Researcher: The target is a glutaredoxin domain-containing protein from Planococcus antarcticus, or possibly one domain of it. The site is a helix with its neighbouring loops and strand, and the binder is an antibody Fv.

Target: MKISVYTQTGCGPCKLFKMWLRVEEILYEEKNISENKDYLEEFLAFKAKGVPFTLIEEEGHQTQYVGATSTLKNELRRRKEAKQPKL

Starting binder: VH: QVQLQQSGAELVKPGASVKLSCTPSGFGSRILSAQWVKQRPEQGLEWIGRIYIQYEYTKYDPKFQGKATITADTSSNTAYLQLSSLTSEDTAVYYCASNSQPDIDNDVAGYWGQGTTVTVSS VL: DIEMTQSPSSLGVSVGEKVTMSCKSSQNLLRSSNGKQSLAWYQQKPGQSPKLLIYWASKRFSGVPDRFTGTGSGTDFTLTISSVKAEDLAVYYCQQTRSDPYTFGAGTKLELK

Folding the sequences together gives this model.
Amino acid sequence: MKISVYTQTGCGPCKLFKMWLRVEEILYEEKNISENKDYLEEFLAFKAKGVPFTLIEEEGHQTQYVGATSTLKNELRRRKEAKQPKL
Amino acid sequence: QVQLQQSGAELVKPGASVKLSCTPSGFGSRILSAQWVKQRPEQGLEWIGRIYIQYEYTKYDPKFQGKATITADTSSNTAYLQLSSLTSEDTAVYYCASNSQPDIDNDVAGYWGQGTTVTVSS
Amino acid sequence: DIEMTQSPSSLGVSVGEKVTMSCKSSQNLLRSSNGKQSLAWYQQKPGQSPKLLIYWASKRFSGVPDRFTGTGSGTDFTLTISSVKAEDLAVYYCQQTRSDPYTFGAGTKLELK
């Protein structure tokens, strides 16, 4: 499972979401669109309405989320738990 | 511009406990995280730990496990440092530091409080 | 723990001199999630709180004069003051924020000759 989070400089919601990802120990790549023209072009190609914008890639499937919604957070927890060994 | 206001100086006896506070001041000020840093007289800086305030998520330097307890009150946006079982080794200035600006990582201490002097006297 | 070694421990200078100080880490400070060096420099004058000078190894914090330059990557970092002013006399600390616990170097004291 590969998680990419598109962010921009000055984005308060992005900062909070990155903190949450660290708390949950979820690995991700940050793609700051303010700092990298290639990331900006990728972001615009998705026609996403804002940041943070999350791309989840798993087993040839891609799922997109705009914002750090409870839906996204619940899905990330669900996918993290599905990958953990059962006791 | 965030300013951090720390609680006043403490003169305490060995074996006591003390609880220090750190609050952003100024209109519209808010912090998302706080770090605590110790500085003994004429010594360098020691990182104690940090809290992510909204998540009440803490990490400590192992040297301060059992000595320091970091908490926060989300409604007042205040971080706290409690020091227990005080000894002369705890005599120091204690700084809180934060970085609530979106442009800079939470890990970077962009804003510092004025420091709180704790003196442990026998 | 990541150990931070600063050198020299103190440095005597005259106003207008160029000075360079070193900070070395026991581990690589690159954070792969964002591609940034997790290294900051602080200035502390006597009786004052520390002030942030440089973050991400080379990015100047707001209001920091351009005579302060941070360079380096991986495990080797340098703070340079191109032309020292009297107000620059302080102790300078580096800090890593790559891994818990965050750690400071012991500091470099900049003194007037």

Modeller: Every structure and outcome here is a computed prediction, with no binding measurements behind it. Numbering runs sequentially along each chain. Binder residues are marked heavy or light.

Researcher: Heavy Leu32, in CDR-H1, rests against target Lys15, Leu16 and Met19. Does p.Leu32Gly leave binding unchanged?

Modeller: No, predicted binding falls sharply, and the candidate has no reliable pose. Glycine probably leaves this greasy part of the helix uncovered.

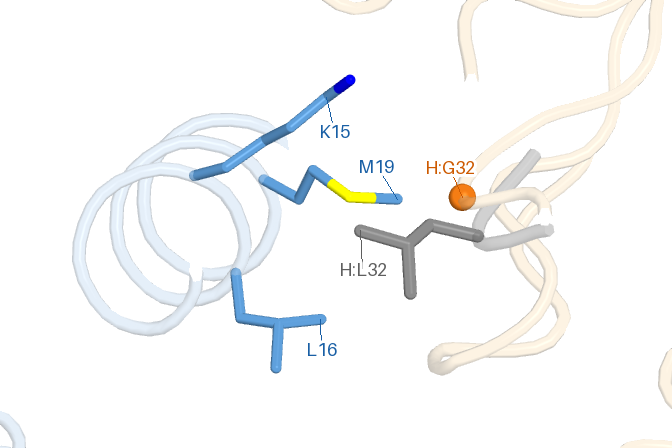
Heavy p.Leu32Gly overlaid on the earlier pose, with the old side chain gray, the new residue orange, and target Lys15, Leu16 and Met19 blue. Only one of the repeated predictions is pictured each time, with dashes for its possible hydrogen bonds; the description keeps to bonds found in a majority of the models.

Researcher: Light Ser33, in CDR-L1, hydrogen-bonds backbone to backbone with target Glu30. Does p.Ser33Arg push affinity up or down?

Modeller: Far down, in the prediction, with no dependable placement. Such a close backbone approach may leave little room for arginine, despite the attractive charge.

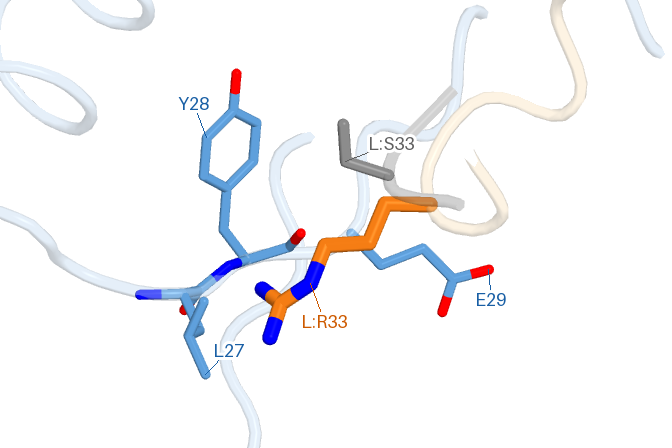
Light p.Ser33Arg overlaid on the earlier pose, near target Leu27, Tyr28 and Glu29.

Researcher: Heavy Tyr52, in CDR-H2, contacts target Met19, Arg22 and Val23, hydrogen-bonding to Arg22. Light Lys36 forms a salt bridge with target Glu35. Judge heavy p.Tyr52Asp + light p.Lys36Arg: does binding drop?

Modeller: Yes, it is predicted to drop steeply, and the pose becomes uncertain. Replacing a ring with a charge beside nonpolar residues is a plausible cause, but neither swap is isolated.

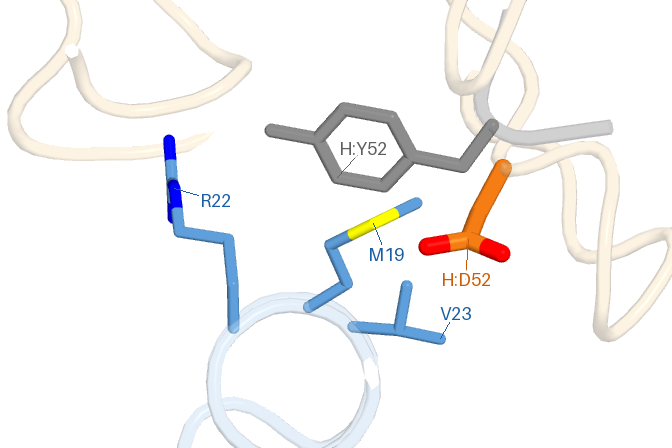
Heavy p.Tyr52Asp with target Met19, Arg22 and Val23.

Researcher: Light Asn34 only grazes target Glu30. Is p.Asn34Asp an upgrade?

Modeller: No, a large predicted downgrade, without a trustworthy pose. The new negative charge may repel Glu30.

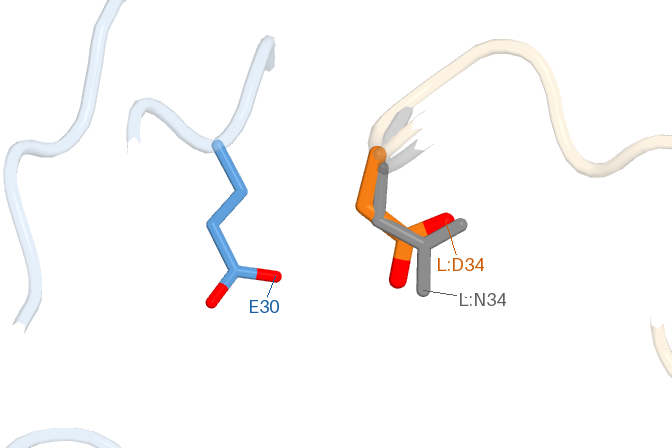
Light p.Asn34Asp overlaid on the earlier pose, beside target Glu30.

Researcher: Heavy Tyr52 still has its packing and its bond to target Arg22. Does p.Tyr52Phe bind less well than the baseline?

Modeller: No, it is predicted to bind better and becomes the baseline. The ring still lies against target Met19 and Arg22. The hydrogen bond seems dispensable, though the contacts don't explain the gain.

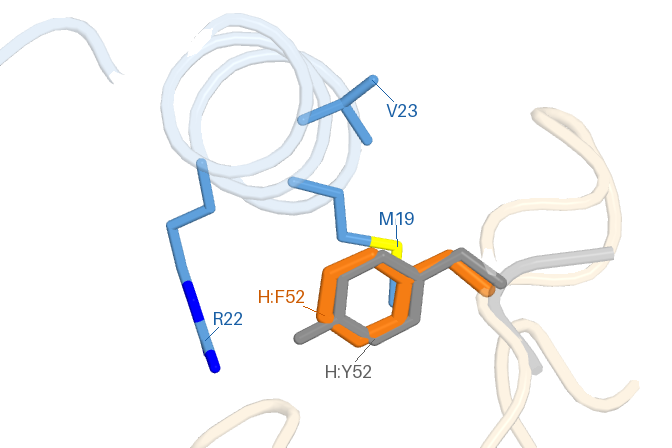
Heavy p.Tyr52Phe with target Met19, Arg22 and Val23.

Researcher: Light Ser33 now touches target Tyr28 while keeping its backbone bond to Glu30. What is the expected outcome of p.Ser33Trp?

Modeller: Probably much weaker binding. No convincing pose emerges, which suggests that tryptophan is too bulky beside the strand.

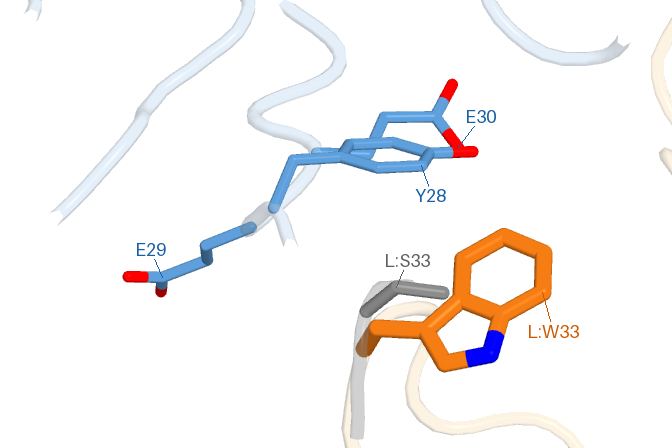
Light p.Ser33Trp with target Tyr28, Glu29 and Glu30.

Researcher: Heavy Ile104, in CDR-H3, makes a backbone hydrogen bond to target Lys15. Does p.Ile104Asp leave binding unchanged?

Modeller: No, predicted binding goes up, and the swap is kept. Heavy Asp104 bonds to target Lys18 through its backbone and also hydrogen-bonds to target Asn32, although the like-charged Glu30 is close. Heavy Gln54 gains contact with target Leu16, while heavy Pro102 loses its packing on Gly10. These polar surroundings probably suit aspartate better than isoleucine.

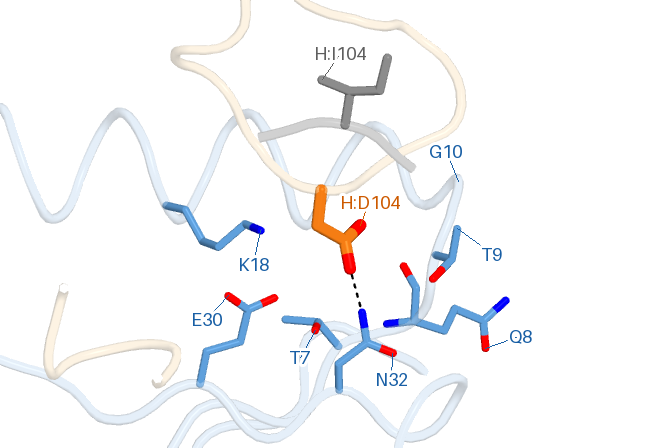
Heavy p.Ile104Asp, with the old binder overlaid on the new pose, near target Thr9, Lys18, Glu30 and Asn32.

Researcher: Light Ser33 remains against target Tyr28 and bonded to the Glu30 backbone. What's your view of p.Ser33Leu: affinity up or down?

Modeller: Well down, as modelled, and the pose is unreliable. Charged, aromatic and aliphatic replacements all fare badly, so their shared extra size is the likely problem.

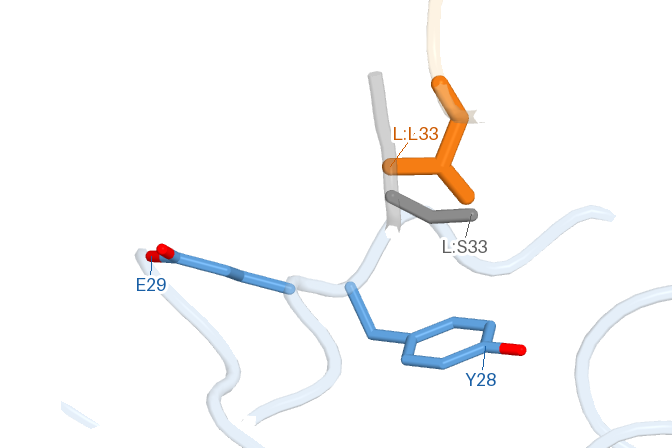
Light p.Ser33Leu with target Tyr28 and Glu29.

Researcher: Heavy Pro102 just brushes target Thr9 and Gly10. Judge p.Pro102Asp: does binding drop?

Modeller: No, it climbs in the prediction, giving a new baseline. The aspartate has no persistent target contact, so any benefit may be indirect, through loop shape or overall charge.

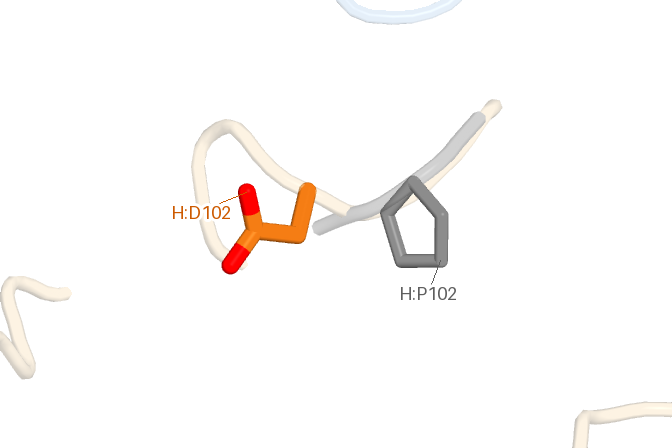
Heavy p.Pro102Asp, with no target residue near enough to draw.

Researcher: Heavy Asp107 forms a salt bridge with target Arg22. Is p.Asp107Trp an upgrade?

Modeller: No, a severe computed downgrade, with no settled pose. Added bulk and lost charge could both matter, especially as heavy Arg50 and light Arg31 already put positive charge near target Arg22.

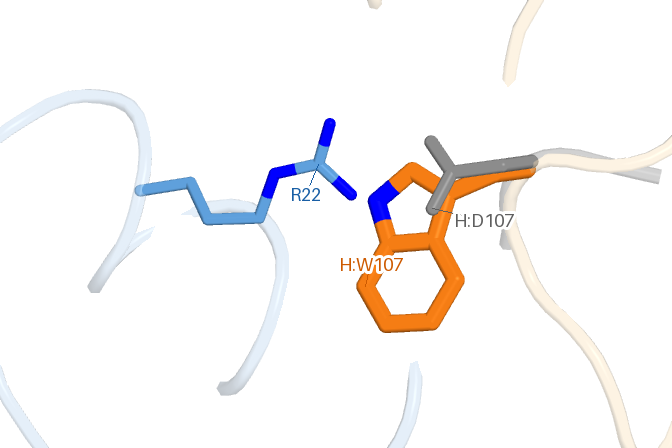
Heavy p.Asp107Trp overlaid on the earlier pose, beside target Arg22.

Researcher: Heavy Tyr55 covers target Met19, Trp20 and Val23 and hydrogen-bonds to the Leu16 backbone. Heavy Asn106 contacts target Lys15 and Met19 and bonds to the Lys15 backbone. Does p.Tyr55Leu + p.Asn106Asp bind less well than the baseline?

Modeller: No, it is expected to bind better, and both swaps carry forward. Heavy Leu55 keeps target Met19 and Trp20 covered, while heavy Asp106 forms salt bridges with target Lys15 and Lys18, despite nearby Glu30. Heavy Phe52 trades target Arg22 for Val23, and heavy Gln101 reaches target Gly12. Heavy Ser100 loses a backbone bond to target Lys15, and heavy Asp104 now lies near target Glu35. The salt bridges plausibly help, but this candidate cannot divide the credit.

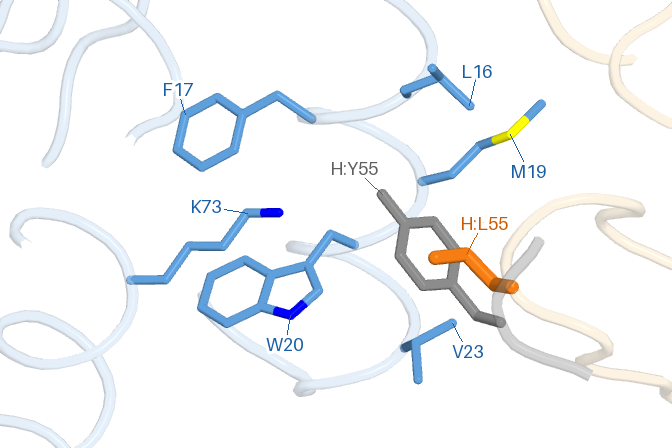
Heavy p.Tyr55Leu with target Leu16, Met19, Trp20 and Val23.

Researcher: Heavy Phe52 now sits against target Met19 and Val23. What is the expected outcome of p.Phe52Tyr?

Modeller: Probably about the same binding, so the baseline stands. Tyrosine keeps that packing and restores the hydrogen bond to target Arg22. In this setting the ring seems to matter more than the hydroxyl.

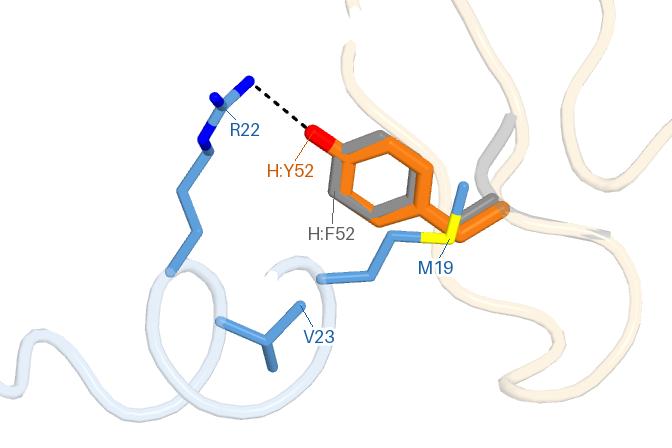
Heavy p.Phe52Tyr with target Met19, Arg22 and Val23.

Researcher: Heavy Asp106 bridges target Lys15 and Lys18, close to Glu30. Does p.Asp106Ser leave binding unchanged?

Modeller: No, modelled binding goes far down. Serine only skims target Met19 and Arg22. Heavy Leu32 loses target Leu16, and heavy Gln101 leaves target Gly12, taking over from heavy Asp105 as a backbone partner of target Lys15. The salt bridges probably anchor the loop.

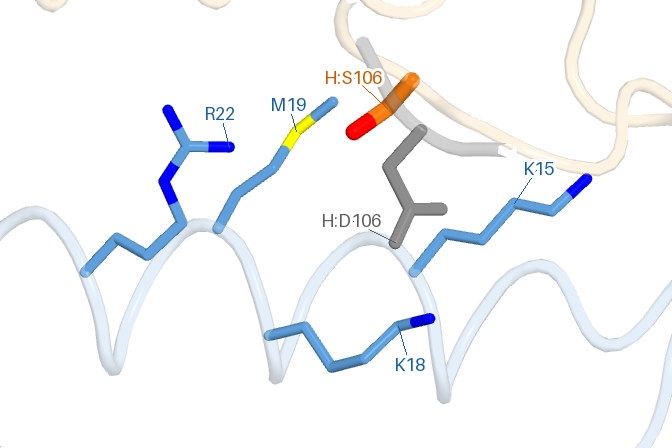
Heavy p.Asp106Ser with target Lys15, Lys18, Met19 and Arg22.

Researcher: Heavy Leu32 still contacts target Lys15, Leu16 and Met19. Would you say p.Leu32Lys moves affinity up or down?

Modeller: Steeply down, by prediction, with no credible pose. Lysine would put a positive charge beside target Lys15. Together with the glycine result, this suggests a need for nonpolar bulk.

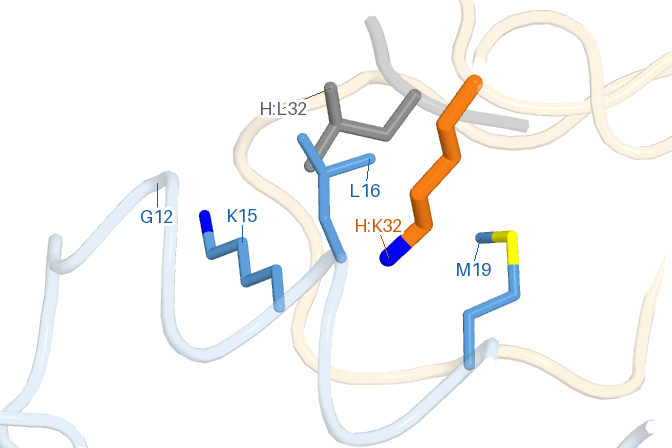
Heavy p.Leu32Lys with target Gly12, Lys15, Leu16 and Met19.

Researcher: Heavy Asp103 bonds through its backbone to target Lys15. Judge p.Asp103Ser: does binding drop?

Modeller: Yes, the predicted binding drops. Serine keeps that bond and adds another to Lys15, and heavy Asp106 gains packing on target Lys15 and Met19. However, heavy Leu32, Gln101 and Asp105 change contacts just as they do with p.Asp106Ser. Negative charge near the lysine may be worth more than an extra hydrogen bond.

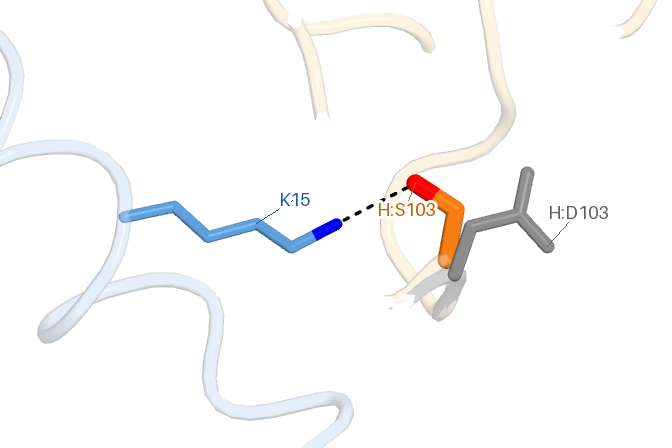
Heavy p.Asp103Ser with target Lys15.

Researcher: Heavy Asp104 sits near the like-charged target Glu35. Is p.Asp104Leu an upgrade?

Modeller: No, a major predicted downgrade. Leucine touches target Thr9, but heavy Asp105 loses its backbone bond to target Lys15. Aspartate outperforms both isoleucine and leucine here, perhaps because it supports the loop's fit around the lysines.

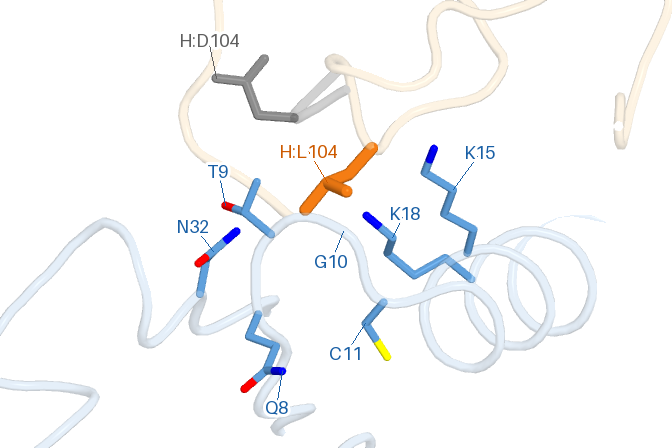
Heavy p.Asp104Leu with target Thr9, Gly10, Lys15, Lys18 and Asn32.

Researcher: Which design is best overall?

Modeller: The baseline carrying heavy p.Tyr52Phe + p.Tyr55Leu + p.Pro102Asp + p.Ile104Asp + p.Asn106Asp, with the light chain unchanged. It is predicted to bind far better than the start, and its modelled interface is confident.

Final binder: VH: QVQLQQSGAELVKPGASVKLSCTPSGFGSRILSAQWVKQRPEQGLEWIGRIFIQLEYTKYDPKFQGKATITADTSSNTAYLQLSSLTSEDTAVYYCASNSQDDDDDDVAGYWGQGTTVTVSS VL: DIEMTQSPSSLGVSVGEKVTMSCKSSQNLLRSSNGKQSLAWYQQKPGQSPKLLIYWASKRFSGVPDRFTGTGSGTDFTLTISSVKAEDLAVYYCQQTRSDPYTFGAGTKLELK

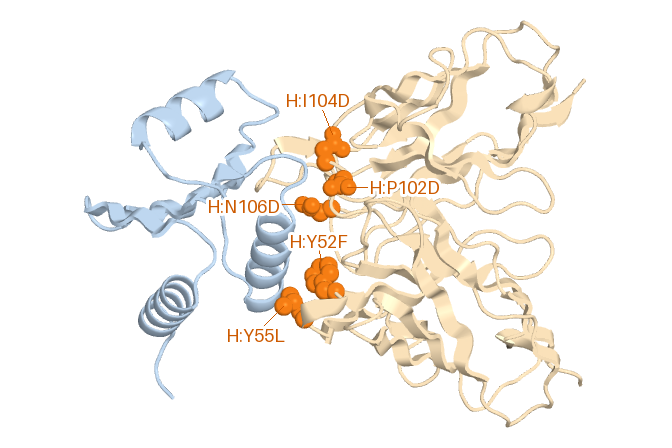
The final complex, with the target pale blue, the binder pale orange and the changed side chains as orange spheres.

Researcher: What does this target want from a binder?

Modeller: The predictions favor nonpolar cover over target Leu16, Met19, Trp20 and Val23: leucine at heavy 32 and an aromatic ring at heavy 52, supported by heavy Leu55 and Tyr57. They also favor an acidic CDR-H3, with heavy Asp106 pairing with target Lys15 and Lys18, heavy Asp107 pairing with target Arg22, and aspartates at heavy 102 to 104. Light 33 does best as a small serine against the target Glu30 backbone.

They argue against enlarging light Ser33, putting an acid at light 34, giving heavy 32 glycine or lysine, or replacing the aspartates at heavy 103, 104, 106 or 107 with the neutral residues tried.